Editing a minibinder against a helix-turn-helix domain

The target was a helix-turn-helix domain from Acidipropionibacterium jensenii.

Target sequence: MTAQREEFLRTEEASEYLGGIPSGSLRAWRHQRKGPKSFKLGGVVRYRKSDLDAWIAQQYETSVVGDEVVTS

Starting binder: SKKLIAKIIVSILKILISELQKILDDKDMDPKKAKMAKRILIRRYIIISRIAKKLGLKDALSYIEYMQDVINDDDEAQEIYKEEEEKMQ

Here is the predicted structure of the unmutated complex.
Amino acid sequence: MTAQREEFLRTEEASEYLGGIPSGSLRAWRHQRKGPKSFKLGGVVRYRKSDLDAWIAQQYETSVVGDEVVTS
Amino acid sequence: SKKLIAKIIVSILKILISELQKILDDKDMDPKKAKMAKRILIRRYIIISRIAKKLGLKDALSYIEYMQDVINDDDEAQEIYKEEEEKMQ
């Protein structure tokens, strides 16, 4: 199904996809071997949209507040 | 010493990376001024990267890769890099 094709985003496009995380932050994290997964395609850094989604999910799980059940 | 030289070169590479990223992030900069600024930074990068490689400065290699990734993210910067690299042959 063509609607399911994996999309490969450049750093600026990934920045926009992640709600405006600066491109410089993404590049710094890549250098530090941190942040969303990234790779080179044709010599240019690319992000798989699915890897960005997975990273967002991880960030949510590790930092969410307001999910606690009040017991008293 | 070689250790001191490596620290200096790494420091220069970090500056070049930061300055190029500022130009790339500034969407309001005059295009002609942006192109000239890119060229100046890339020319300096080529010189510094060649020195680092000739001296075998392994600590600099990851920063060379970092700068190259930044250059390759911008089509104009990549074009400038190819032009300047050929001039320095």
């Amino acid at each position: 199904m063509t609607a399911q094709r994996e999309e490969f985003l450049r750093t600026e496009e990934a920045s926009e996809y992640l709600g405006g995380i600066p491109s410089g932050s993404l590049r710094a994290w890549r250098h530090q071997r941190k942040g969303p997964k990234s790779f080179k395609l044709g010599g240019v850094v690319r992000y798989r949209k699915s890897d960005l989604d997975a990273w967002i999910a991880q960030q949510y799980e590790t930092s969410v507040v307001g999910d606690e059940v009040v017991t008293s | 010493s070689k250790k001191l030289i490596a620290k200096i070169i790494v420091s220069i590479l970090k500056i070049l990376i930061s300055e190029l990223q500022k130009i790339l992030d500034d969407k309001d900069m005059d295009p002609k001024k942006a192109k000239m600024a890119k060229r100046i930074l890339i020319r300096r990068y080529i010189i510094i990267s060649r020195i680092a490689k000739k001296l075998g400065l392994k600590d600099a290699l990851s920063y060379i890769e970092y700068m190259q990734d930044v250059i390759n993210d911008d089509d104009e910067a990549q074009e400038i890099y190819k032009e300047e690299e050929e001039k320095m042959q």

All structures and binding outcomes described here were computed, not measured.

1. Tyr66Asp replaced a tyrosine on binder helix 3 that lay against the target's Arg27 and His31. With this edit introduced, predicted binding weakened sharply. No reliable bound arrangement emerged, and the starting binder remained the best design so far. An acid near an arginine can look attractive, but a short aspartate probably could not replace the broad surface of the ring.

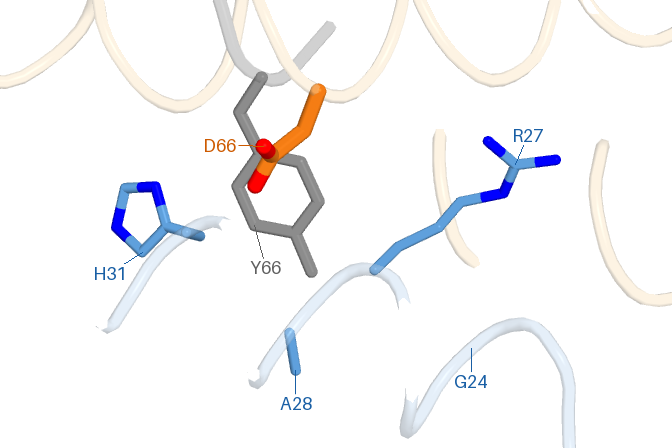
Tyr66Asp near target Gly24, Arg27, Ala28 and His31, with the old side chain gray, the new one orange and target residues blue. The close-ups each come from a single predicted structure, whose polar contacts are dashed; the text goes by what most predictions agree on, which may be fewer bonds.

2. Lys35Arg changed a residue on binder helix 2 that had no lasting contact with the target. In this variant, the binder's modelled hold was essentially unchanged. Arginine found no steady partner either, as might be expected when one positive side chain replaces another away from the interface. The edit was not kept.

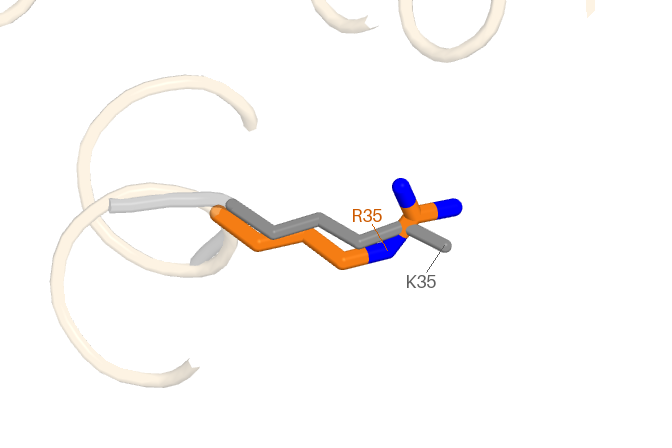
Lys35Arg, with no target residue close enough to draw.

3. Tyr66Phe and Asp73Phe came together on binder helix 3. The tyrosine had rested on target Arg27 and His31, while the aspartate had hydrogen-bonded to target Thr11 and formed a salt bridge with Arg27. Once both were introduced, the predicted interaction weakened greatly. The binder could not be placed with confidence, and the pair was dropped. Losing the aspartate's polar contacts seems the likelier cause, but removal of the tyrosine hydroxyl was never tested alone.

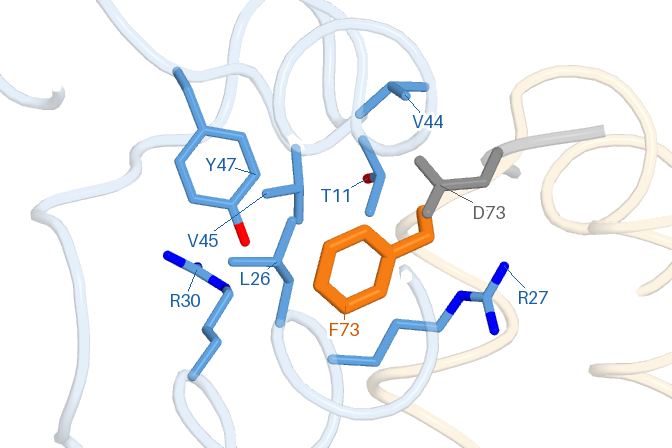
Asp73Phe among target residues including Thr11, Arg27, Arg30 and Val45.

4. Val10Ile on binder helix 1 and Gln78Arg on helix 4 replaced residues with no steady target contacts. When the pair was tried, binding rose, per the model. Binder Ile10 still made no lasting contact, and Arg78 only grazed target Val44, so these contacts hardly explain the gain, and neither edit can take sole credit. Both were carried forward in the best design so far.

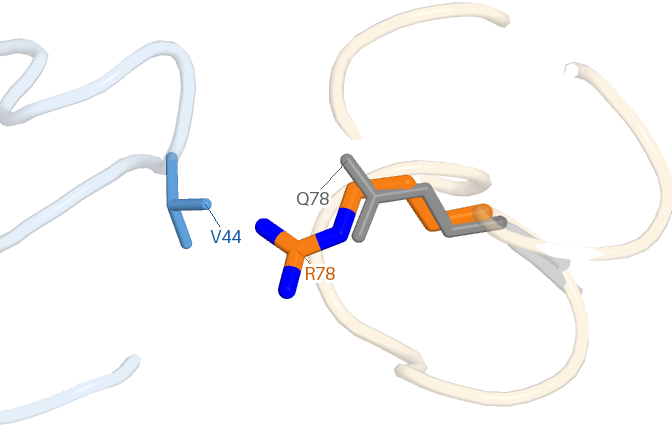
Gln78Arg beside target Val44.

5. Val70Tyr and Asp73Ser altered binder helix 3, where the valine had leaned on target Arg27 and the aspartate had engaged both Arg27 and Thr11. With these edits in place, binding was predicted to be far weaker than for the best design so far. No convincing complex formed, and both were discarded. Tyrosine may have crowded the arginine, and serine could not balance its charge, but the two effects were not separated.

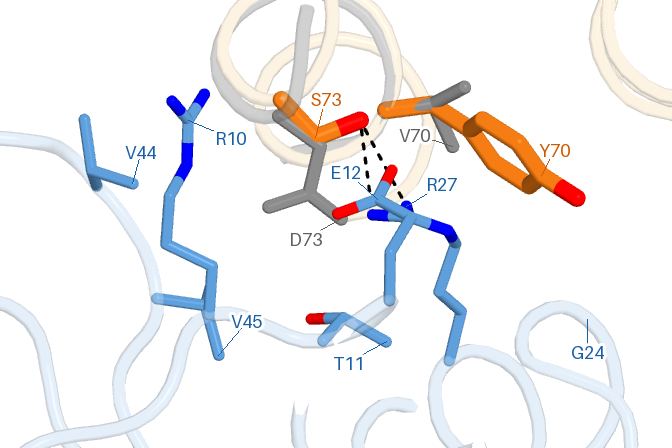
Asp73Ser and Val70Tyr with target residues including Arg10, Thr11, Glu12 and Arg27.

6. Gln21Pro on binder helix 1 was paired with Asp75Ser on helix 4. The glutamine had hydrogen-bonded to target Arg27, and the aspartate had formed a salt bridge with target Arg10. In this variant, the computed hold was much weaker. The binder's position became uncertain, and neither edit was kept. Proline may have distorted its helix, since it lacks a backbone amide hydrogen, and the lost negative charge could also have mattered.

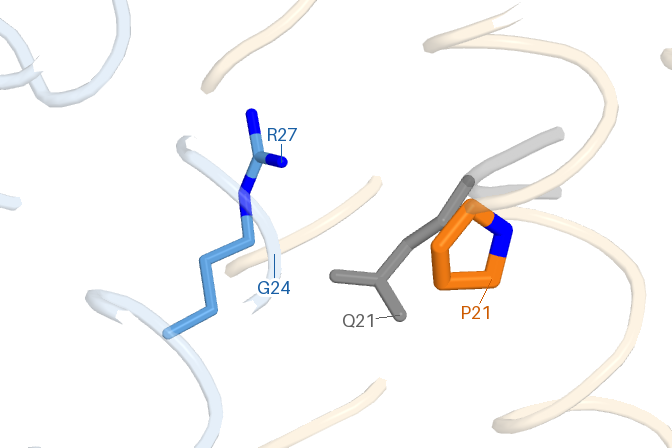
Gln21Pro near target Gly24 and Arg27.

7. Ile64Val shortened a side chain on binder helix 3 that had no regular contact with the target. Once it was introduced, the modelled interaction strengthened. The valine made no steady contact either, but binder Ser62 gained a hydrogen bond to target His31. A small change in the binder's own packing may have let the helix settle differently. This became the best design so far.

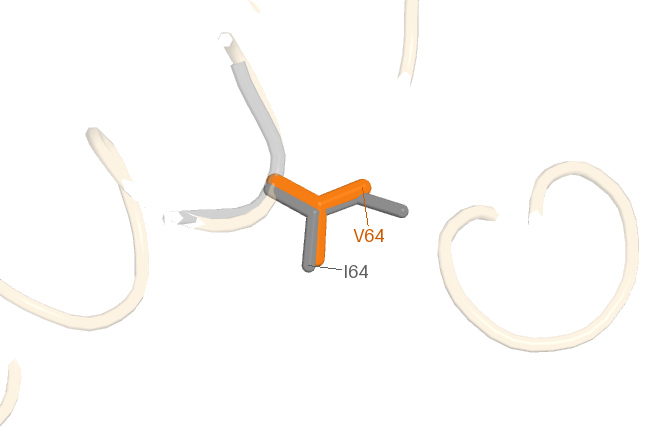
Ile64Val, with no target residue near enough to show.

8. Asn72Phe and Asp73Val made two neighbours on binder helix 3 hydrophobic. The asparagine had hydrogen-bonded to the backbone of target Gly43, and the aspartate had held target Thr11 and Arg27. When they were tried, predicted binding dropped steeply. There was no trustworthy bound structure, plausibly because neither new side chain could supply those polar interactions. The pair was set aside.

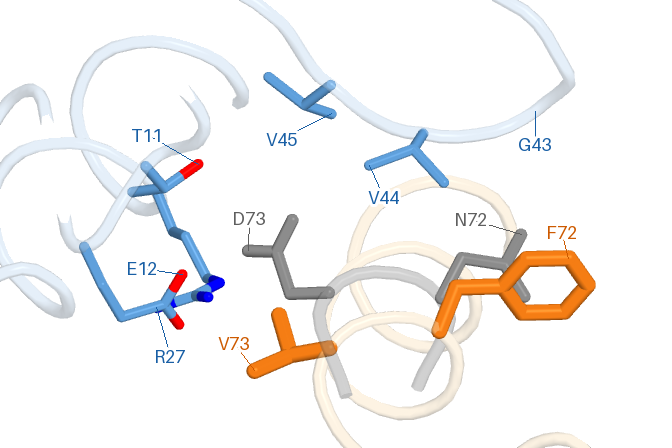
Asp73Val and Asn72Phe with target residues including Thr11, Arg27 and Gly43.

9. Arg44Lys swapped positive residues at a site on binder helix 2 with no steady target contact. With this edit, binding was predicted to stay about the same. Lysine gained no partner, and the bond from binder Ser62 to target His31 disappeared, which suggests that bond contributed little. The best design so far was retained.

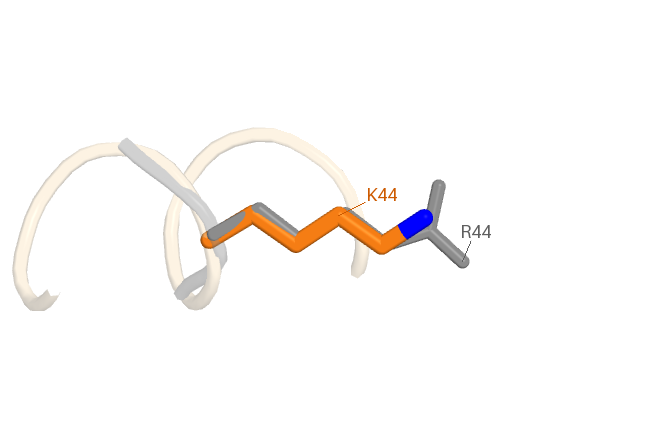
The binder's Arg44Lys edit, with no target residue within drawing range.

10. Val70Ile added one carbon to the binder helix 3 residue that sat against target Arg27. In this variant, the predicted hold was far weaker. Isoleucine still pressed on the arginine, but binder Gln21 lost its hydrogen bond to that same residue. The extra bulk may have nudged the arginine out of a favorable position, a risk even for a conservative edit in a tight space. It was not kept.

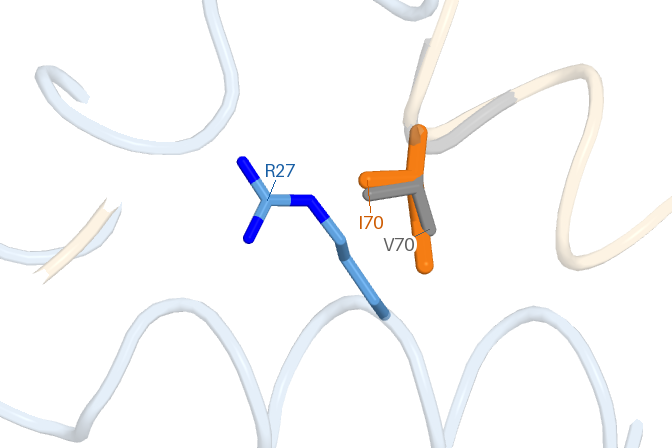
Val70Ile beside target Arg27.

11. Leu24Ile on binder helix 1 came with Asp75Glu on helix 4. The leucine had only brushed target Arg27, and the aspartate had no steady target contact in the best design so far. Once both were introduced, the computed interaction weakened markedly. The new residues behaved much like the old, but binder Val70 no longer rested on target Arg27, and binder Ser62 lost its bond to target His31. Isoleucine's branching near the backbone might have shifted the helices, though the glutamate cannot be ruled out. Both were dropped.

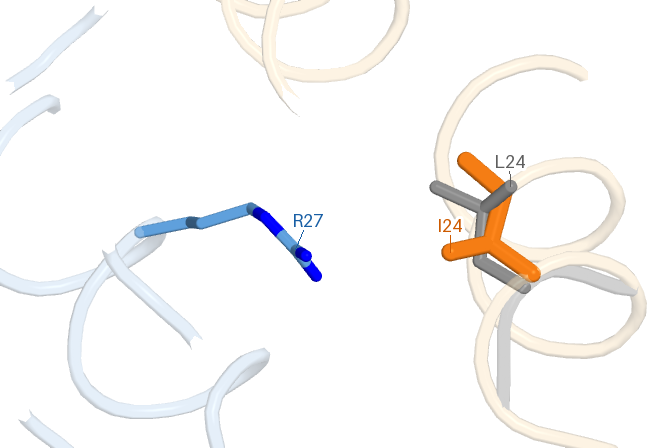
Leu24Ile near target Arg27.

12. Val70Ala trimmed the binder helix 3 valine that leaned on target Arg27. When it was tried, binding held roughly steady, per the model. Alanine just skimmed the arginine, and binder Gln21 lost its hydrogen bond there. Perhaps in compensation, binder Tyr66 gained contact with target Ala28, and binder Asp73 gained a backbone hydrogen bond with target Arg10. Since the Gln21 bond vanished here without clear cost, crowding looks like the better explanation for Val70Ile. Valine stayed.

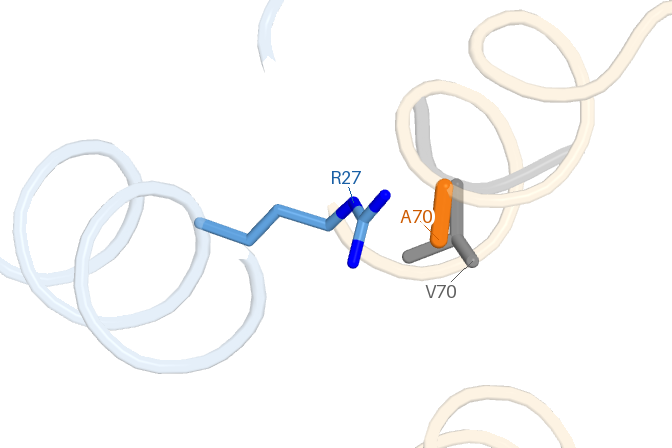
Val70Ala next to target Arg27.

13. Gln21Ile replaced the binder helix 1 glutamine that hydrogen-bonded to target Arg27. With this edit introduced, expected binding weakened severely. Isoleucine lay against the arginine without the hydrogen bond, and binder Ser62 lost its link to target His31. Each bond had been lost harmlessly before, so the trouble may have been a branched, nonpolar side chain beside the arginine's charged end. The edit was discarded.

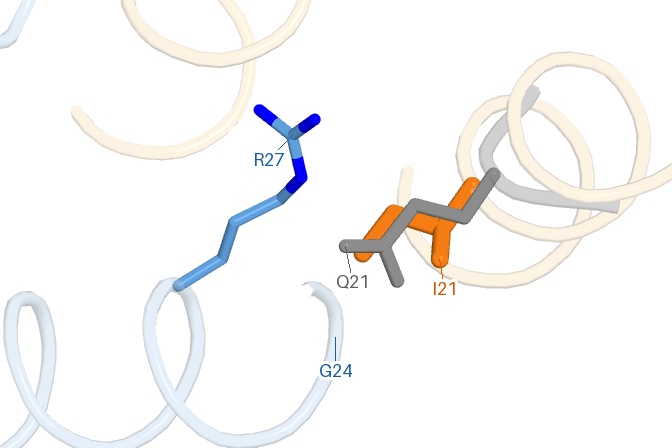
Gln21Ile with target Gly24 and Arg27.

14. Tyr66His put a smaller ring on binder helix 3, where tyrosine had spanned target Arg27 and His31. In this variant, the modelled hold was much weaker. Histidine touched His31 and hydrogen-bonded to it, but no longer covered Arg27. The new bond apparently could not make up for losing a large aromatic face against the arginine, so tyrosine remained.

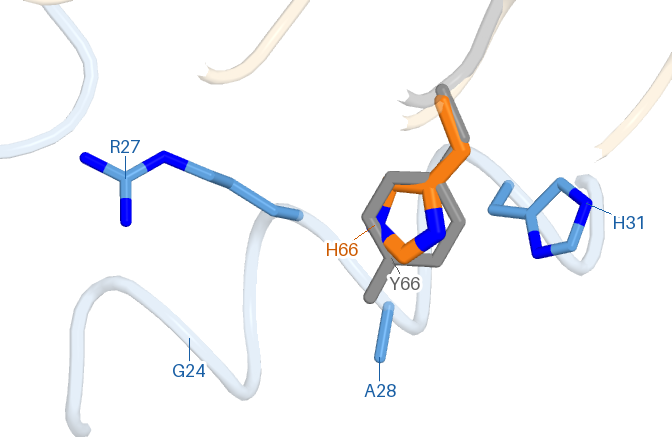
Tyr66His among target Gly24, Arg27, Ala28 and His31.

15. Tyr66Glu exchanged the same binder tyrosine, with its contacts to target Arg27 and His31, for a flexible acid. Once it was introduced, the predicted interaction weakened drastically. No dependable complex was found, and the edit was dropped. Glutamate reaches farther than aspartate yet also fared badly, suggesting that this site needed a broad ring more than an opposite charge.

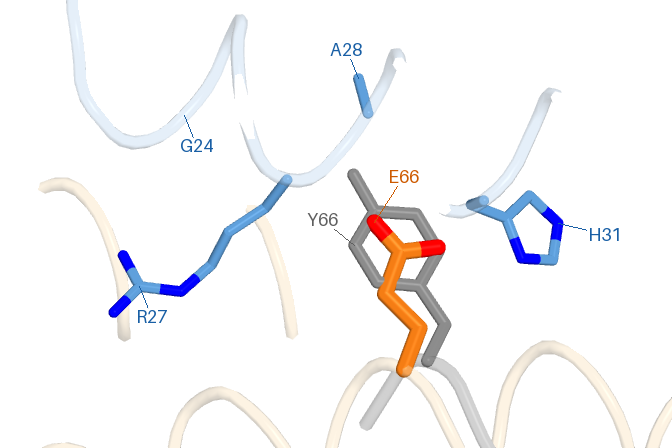
Tyr66Glu with target Gly24, Arg27, Ala28 and His31.

16. Leu24Met changed the binder helix 1 leucine that lightly touched target Arg27. When it was tried, computed binding rose. Methionine also only brushed the arginine, binder Ser62 lost its bond to target His31, and binder Asp25 came close to the similarly charged target Glu12. These contacts do not explain the gain, although an unbranched, flexible side chain may have eased local packing. The edit was kept.

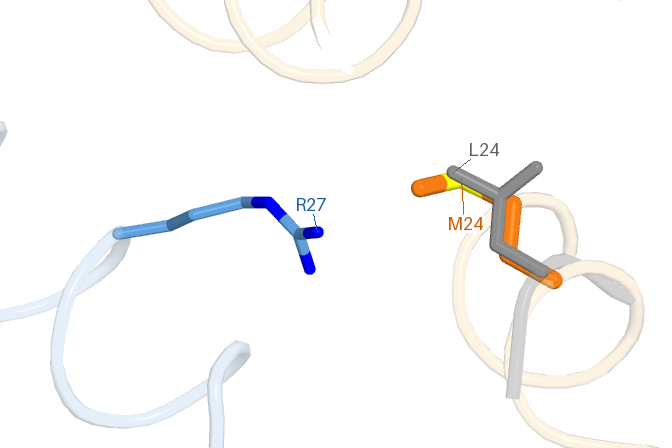
Leu24Met beside target Arg27.

The best design overall carried Val10Ile, Leu24Met, Ile64Val and Gln78Arg, and was predicted to bind far better than the starting binder, with a confidently modelled interface.

Final binder: SKKLIAKIIISILKILISELQKIMDDKDMDPKKAKMAKRILIRRYIIISRIAKKLGLKDALSYVEYMQDVINDDDEAREIYKEEEEKMQ

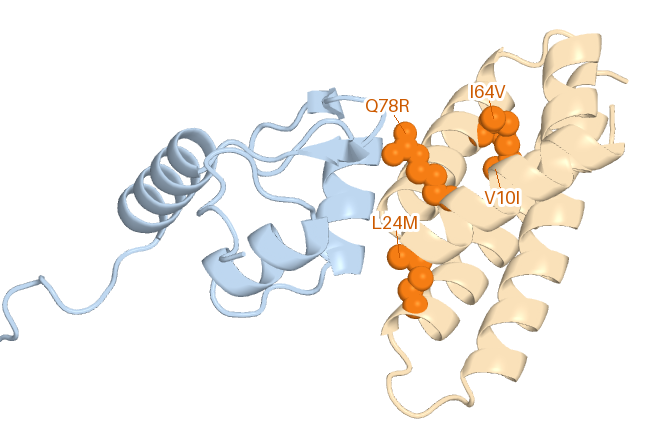
The whole final complex, with the target pale blue, the binder pale orange and side chains that differ from the start as orange spheres.

Against this target, the predictions favored a binder that surrounded target Arg27, mainly from helix 3. Binder position 66 did best with a large aromatic side chain, tyrosine, lying across target Arg27 and His31. Position 70 suited a small nonpolar residue, valine or alanine, and position 21 favored polar glutamine over isoleucine. Aspartate at 73, which engaged target Arg10, Thr11 and Arg27, looked important, although it was only ever replaced alongside another edit.

Around that core, binder Glu65 paired with target Lys40, binder Asp69 with target Arg30 and Lys40, and binder Tyr63 rested on target His31, though none of these was edited. Binder Asp75 formed a salt bridge with target Arg10, while binder Asn72 and Arg78 hydrogen-bonded to the backbone of target Gly43 and Gly42, respectively. Their individual contributions were not isolated.

The predictions disfavored acids or histidine at binder position 66, added bulk at 70, and every pair of edits that removed Asp73 or put proline at 21. They favored leaving the central contacts intact and making modest changes at the rim or away from the interface, such as methionine at 24 and valine at 64.